Mutations in a minibinder against a nucleotidyltransferase domain-containing protein

The target was a nucleotidyltransferase domain-containing protein from the TACK group.

Target sequence: MRESDKMKLKKKIGEVLERRGEIIAAYLYGSTVKGYEGKGSDIDVGLLLREDFEADVLYPARIAGEIREGCNLDQEVDVRILNMMPCRFLHQVIKEGEVILSADDEKRVKFETSVIDKYMDLKPFYDQYDEKRKERLLKCA

Starting binder: QNLTEEQRAKALEVARELYKDSEVDEPTLVYFVAELAPGEYYEVAYDLYPDGTFEFTYALLQN

This is the structural model for those sequences.
């Protein structure tokens, strides 16, 4: 995708999403963050929702459909609710993703700060588990 | 974090449901959040193998 087309896409997705009152912030993130779970989707959007909003099981699919239709896309769109995602995943979205909508900057920054703080607390455990995993997989190779 | 046998069984059931249609070419780390006791949410990680089996990696209390 050309850079000018990507910038247009981000802006258009933001315009589709900003009309909703439940969305605090939205992120566009790349394949390096989504891992294998993102295979088959070209566009991955993460949504930070208000704490008092209850999303049903179909909510992510409905939002993905709204983005695809509103942006007139041929590509597959995947939407994920970030509120209860693993800290490790959230840290990657924040570090490597792009903010495409920030309806409440104060809440978004508070969320990002909280994720970073928690990640730093968990990092020694992540590093330890990653080393054990590397050793296990090498011995089995 | 050490999970009880019952918590490990519940976590594995969640993993199997979440990734039942997933196929991988090599051992692939997957992780998710699961409520393994009332009000207690854990980040749980497994390696998913090409033969469809799961190998537990870690669990971390999230709340």
């Amino acid at each position: 995708m050309r850079e000018s087309d990507k910038m247009k896409l981000k802006k258009k997705i933001g315009e589709v999403l900003e009309r909703r009152g439940e969305i605090i912030a939205a992120y566009l993130y790349g394949s390096t963050v989504k891992g294998y779970e993102g295979k088959g989707s070209d566009i991955d959007v993460g949504l930070l929702l208000r704490e008092d909003f209850e999303a049903d099981v179909l909510y992510p699919a409905r939002i993905a459909g709204e983005i695809r239709e509103g942006c007139n896309l041929d590509q597959e769109v995947d939407v994920r609710i970030l509120n209860m995602m693993p800290c490790r995943f959230l840290h990657q979205v924040i570090k490597e993703g792009e903010v495409i909508l920030s309806a409440d900057d104060e809440k978004r920054v508070k969320f990002e700060t909280s994720v970073i703080d928690k990640y730093m607390d968990l990092k020694p455990f992540y590093d330890q588990y990653d080393e054990k995993r590397k050793e296990r997989l090498l011995k089995c190779a | 974090q050490n999970l009880t046998e019952e918590q490990r069984a519940k976590a594995l059931e969640v993993a199997r449901e979440l990734y039942k249609d997933s196929e991988v070419d090599e051992p692939t780390l997957v992780y998710f959040v699961a409520e393994l006791a009332p009000g207690e949410y854990y980040e749980v990680a497994y390696d998913l193998y090409p033969d469809g089996t799961f190998e537990f990696t870690y669990a971390l209390l999230q709340n």

All structures and effects on binding were computationally predicted rather than measured.

1. The first variant combined S22A, A37S and Q62A. Binder Ser22 had rested against target Tyr36, Ala37 had no stable contact, and the Gln62 backbone had hydrogen-bonded to target Lys118. The variant was predicted to outperform the starting design and became the template, the basis for further mutations. Both contacts persisted with alanine and Ser37 added none, leaving the gain unexplained.

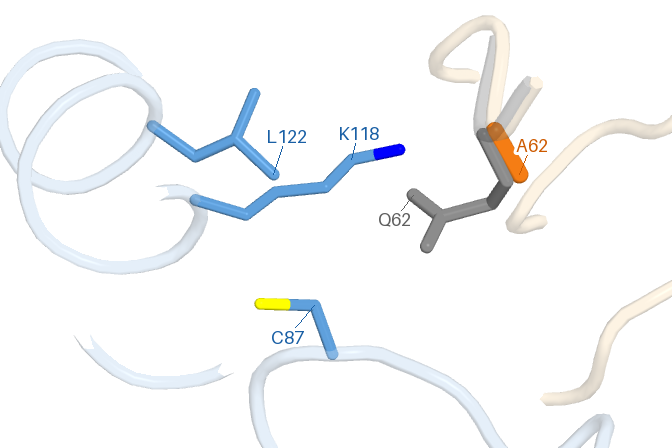
Q62A near target Cys87, Lys118 and Leu122, with the old side chain gray, the new one orange and target residues blue. Dashes in these pictures mark polar contacts in a single prediction; the text counts only contacts that most of the models share.

2. Y46G removed an aromatic side chain from the binder's second strand, where it had no steady target contact. Predicted affinity fell far below that of the template, which was kept. Gly46 made no contact either, but binder Tyr19 lost its hydrogen bond to target Glu37, suggesting an indirect effect on the binder's shape.

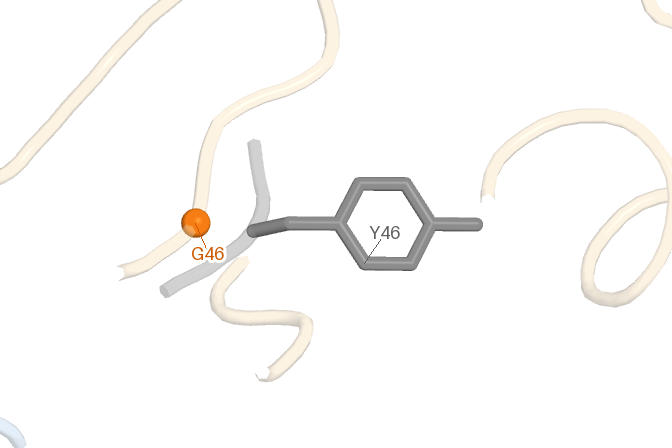
Y46G, with no target residue close enough to be drawn.

3. A62I enlarged the binder loop residue whose backbone bonded to target Lys118. The change decreased predicted affinity and was discarded. Ile62 lost the hydrogen bond. Since both glutamine and alanine had supported it, branching near the backbone may have mattered more than size.

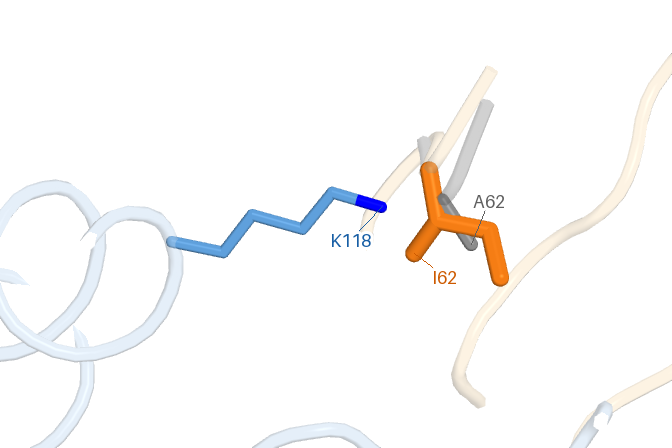
A62I beside target Lys118.

4. V33I was paired with D47Y. In the binder's sheet, Val33 had packed against target Met84, Met85 and Pro86, while Asp47 had formed salt bridges with target Arg133 and Arg136. The variant performed far worse than the template in prediction and was dropped. It could not be placed reliably on the target. Loss of the negative charge or crowding at position 33 could have been responsible.

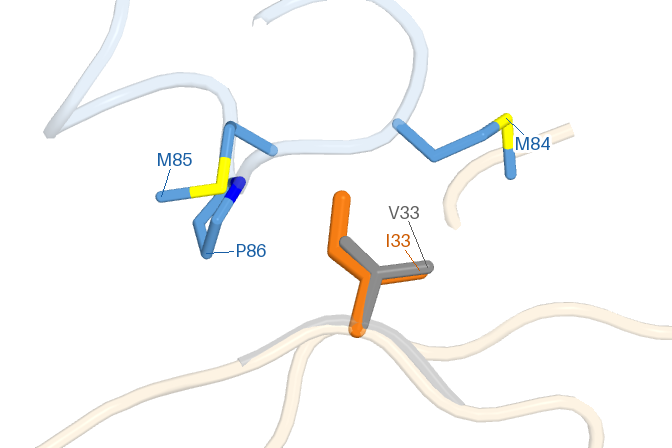
V33I with target Met84, Met85 and Pro86, the variant laid onto the earlier pose.

5. A45G and T57G put glycines into the binder's second and third strands. Ala45 had no stable contact, and Thr57 had only grazed target Tyr129 and Arg136. Predicted affinity improved, and this variant became the template. Gly57 still brushed Tyr129. Binder Leu29 gained packing against target Tyr129, and binder Tyr58 and Leu60 against target Phe125, although binder Glu55 and Tyr58 lost packing against target Arg136 and Tyr126, respectively. Removing side chains may have let the sheet settle differently against the target helix.

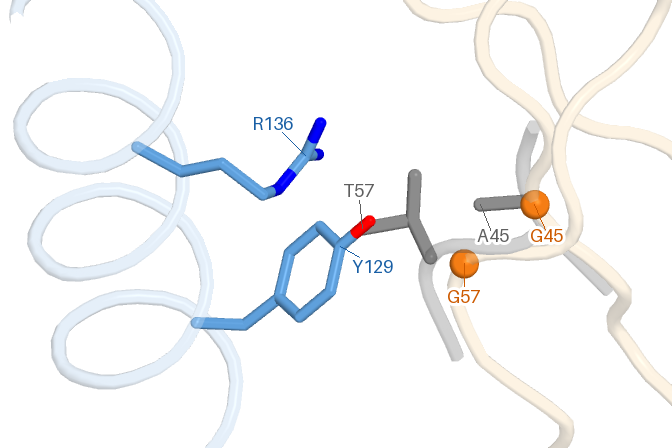
T57G and A45G with target Tyr129 and Arg136.

6. Y19I replaced a tyrosine in the binder's helix that had lain against target Tyr36 and Glu37 and hydrogen-bonded to the latter. The change lowered predicted affinity and was not kept. Ile19, lacking a hydroxyl, touched only Tyr36. Binder Glu23 and Val24 lost their contacts with target Tyr36, as did binder Leu29 with target Arg133, suggesting that the tyrosine had steadied this edge of the interface.

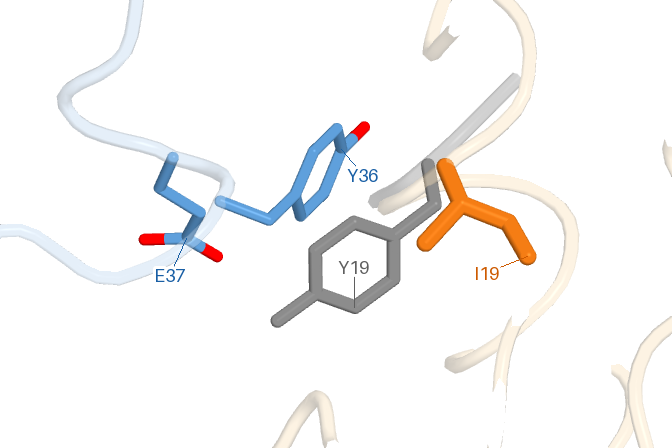
Y19I with target Tyr36 and Glu37.

7. V33Y and E43L altered neighboring binder strands. Val33 had covered target Met84 to Pro86. Glu43 had lain against target Pro86 and Tyr126, hydrogen-bonding to Tyr126 and the target's Cys87 backbone. The variant was predicted to bind far worse than the template and was set aside. No dependable binding arrangement emerged. Leucine could not have made those hydrogen bonds, and tyrosine may have been too bulky, but their effects were not separated.

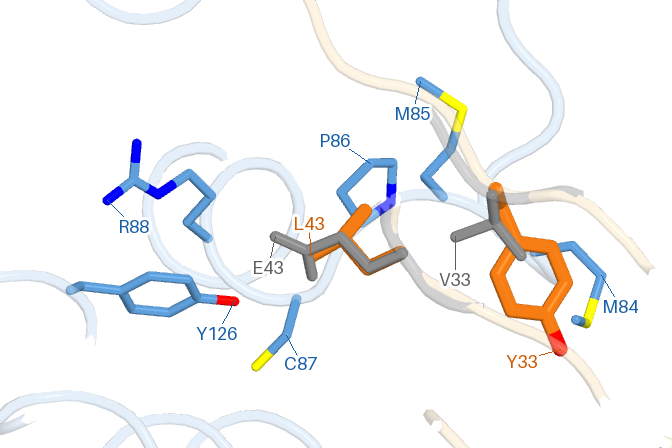
E43L and V33Y with target Met84 to Arg88 and Tyr126, the variant laid onto the earlier pose.

8. E23P was combined with G57V. The backbone of binder loop residue Glu23 had hydrogen-bonded to target Tyr36, and Gly57 had lightly touched target Tyr129. Computed affinity dropped sharply, so the template stood. The variant's position on the target was uncertain. Proline may have distorted the loop, or valine may have obstructed the sheet's approach.

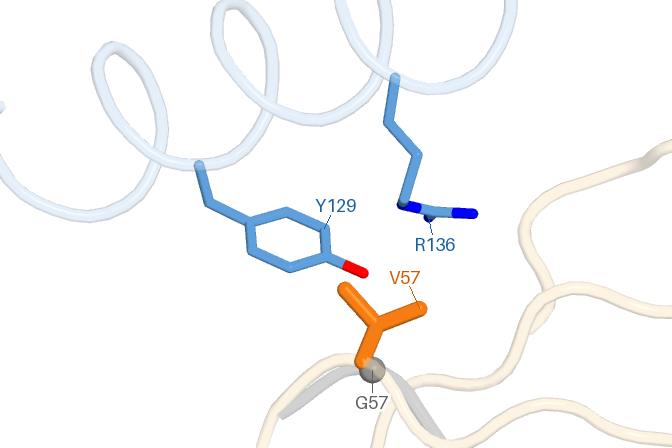
G57V with target Tyr129 and Arg136, the variant laid onto the earlier pose.

9. E23K reversed the charge of the binder residue bonded through its backbone to target Tyr36, while Y41G removed a second-strand ring lying against target Met84. The pair weakened predicted binding and was discarded. Lys23 kept the backbone bond, whereas Gly41 lost contact. The missing hydrophobic packing was a plausible cause, although the charge reversal could have contributed.

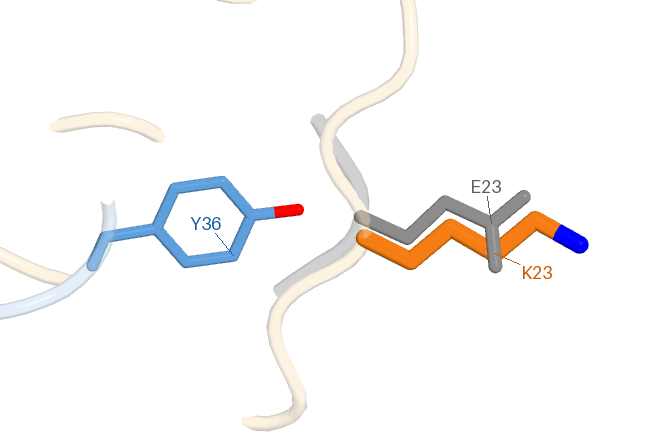
E23K beside target Tyr36.

10. L29K, V30Y and L61D were introduced together. Binder Leu29 had packed against target Tyr129 and Arg133, Val30 had no steady contact, and Leu61 had skimmed target Lys118. The variant fared far worse than the template in prediction and was dropped. The binder adopted a different pose, with Lys29 and Tyr30 lacking stable contacts and Asp61 grazing target Pro86. A positive charge facing Arg133 may have been one unfavorable factor.

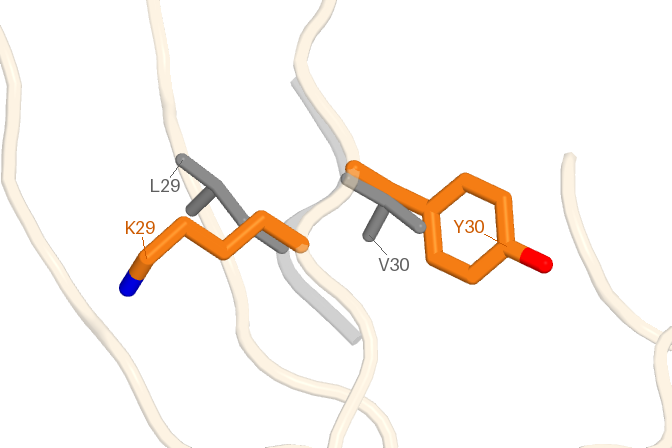
L29K and V30Y, with the old binder laid onto the new pose and no target residue close enough to be drawn.

11. E43F alone replaced the binder glutamate that hydrogen-bonded to target Cys87 and Tyr126. Predicted affinity was greatly diminished, and the template was kept. As with the variant containing Leu43, no reliable complex was obtained. The site probably needed a hydrogen-bond acceptor, which neither hydrophobic side chain could supply.

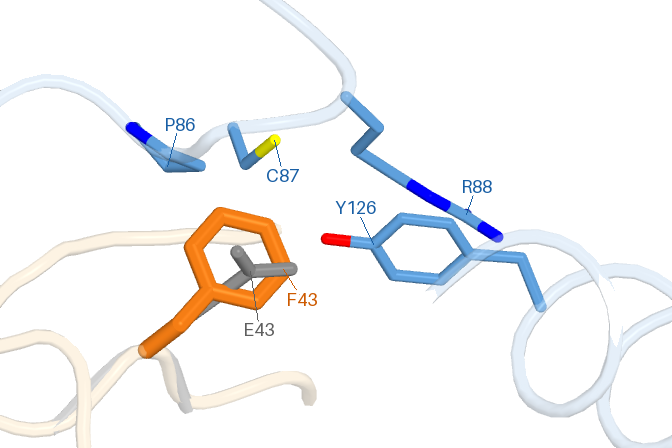
E43F with target Pro86, Cys87, Arg88 and Tyr126, the variant laid onto the earlier pose.

12. Y46G was tested again, now in a template carrying Gly45 and Gly57. Binder Tyr46 still had no steady target contact. The change increased predicted affinity and was carried into the template. Gly46 grazed target Tyr129 and binder Tyr58 regained packing against target Tyr126, while binder Leu29 lost its packing with Tyr129. The reversal from variant 2 suggested that the earlier glycines had changed how the sheet accommodated this mutation.

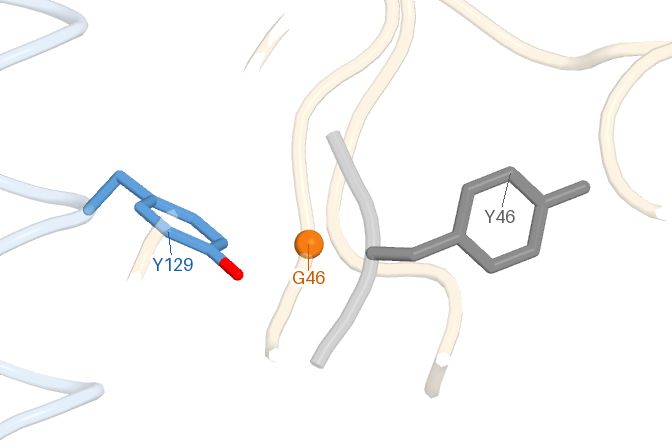
Y46G beside target Tyr129.

13. F32L, E55F and A62L were combined. Binder Phe32 and Ala62 had marginal contacts with target Pro86 and Lys118, respectively, and Glu55 had a salt bridge with target Arg136. The variant was predicted to perform far worse than the template and was discarded. Leu32 still grazed Pro86, Leu62 lost contact, and Phe55 lay against Arg136. Binder Thr28 gained packing against target Tyr36. Trading the salt bridge for packing was a likely cost, though it was not tested alone.

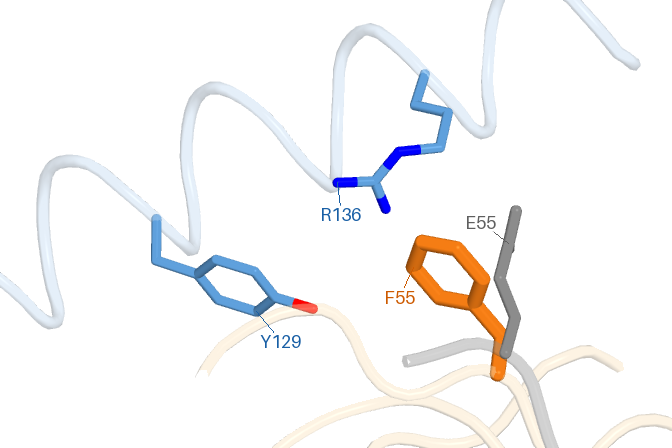
E55F with target Tyr129 and Arg136.

14. F32A, V33A and D47T shortened or neutralized residues in the binder's sheet. Phe32 had brushed target Pro86, Val33 had covered target Met84 to Pro86, and Asp47 had paired with target Arg133 and Arg136. Expected affinity fell steeply, and the template was unchanged. The binder took another pose, in which none of the new residues held a stable contact. Losing hydrophobic and charged anchors together probably displaced it.

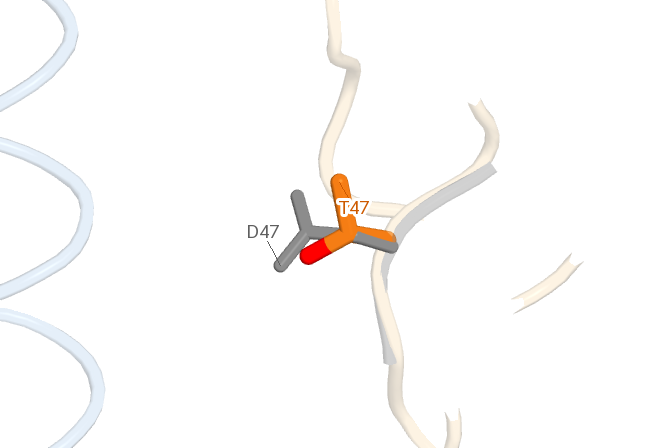
D47T, with the old binder laid onto the new pose and no target residue close enough to be drawn.

15. E40K reversed the charge of a second-strand binder residue with no steady target contact. The change left predicted affinity essentially unaltered and was not adopted. Lys40 also stayed clear of the target, which probably explained the tolerance.

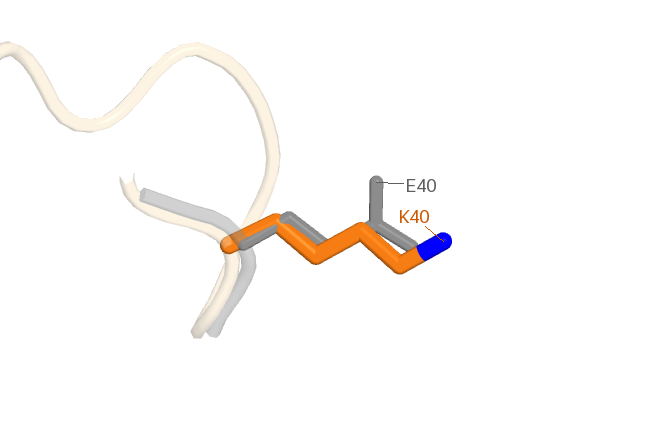
E40K, with no target residue close enough to be drawn.

16. D25T and T53S changed a loop residue and a third-strand residue of the binder, neither in stable contact with the target. The variant was predicted to perform on par with the template, which was retained. Neither new side chain engaged the target, and added packing between binder Val30 and target Tyr36 brought no evident benefit.

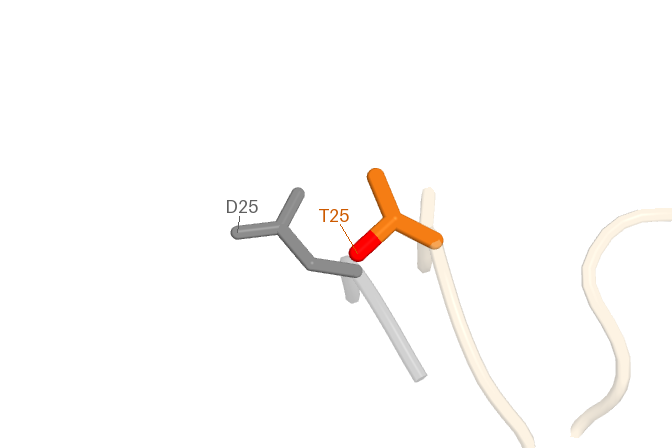
D25T, with no target residue close enough to be drawn.

The best design was variant 12, carrying S22A, A37S, A45G, Y46G, T57G and Q62A. It was predicted to bind far better than the starting design, with a confidently modelled interface.

Final binder: QNLTEEQRAKALEVARELYKDAEVDEPTLVYFVAELSPGEYYEVGGDLYPDGTFEFGYALLAN

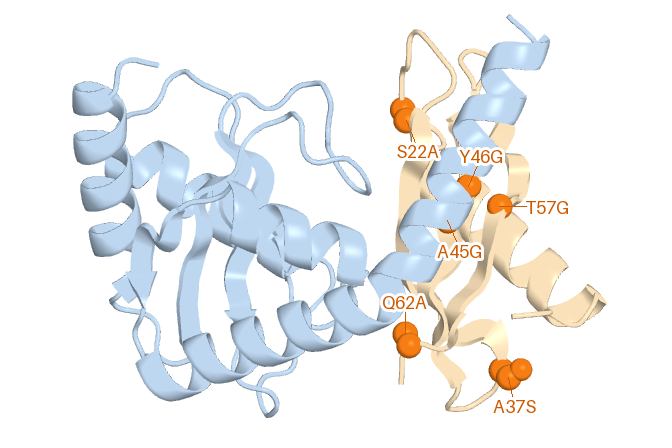
The final complex, with the target pale blue, the binder pale orange and side chains differing from the start as orange spheres.

The predictions favored a binder sheet combining hydrophobic packing with well-placed acidic groups. Binder Tyr31, Val33 and Tyr41 together covered target Met84 to Pro86, Arg88 and Phe89. Binder Tyr58 and Leu60 supplied aromatic and aliphatic surfaces for target Leu122, Phe125, Tyr126 and Tyr129, while binder Pro27 and Leu29 met target Leu137 and Arg133, respectively. Binder Glu43 provided acceptors for the target's Cys87 backbone and Tyr126. Binder Asp47 and Glu55 offered negative charge to the target's Arg133 and Arg136 pair, supported by a hydrogen bond from binder Tyr49 to Arg136.

The predictions also favored tyrosine over isoleucine at binder position 19, alanine over isoleucine at 62, and glycines at 45 and 57, with glycine at 46 helping only once those were present. They argued most clearly against a hydrophobic replacement for Glu43. Variants that removed the charge at 47 or 55, resized Val33, charged position 29 or stripped Tyr41 were also disfavored, although each carried other mutations.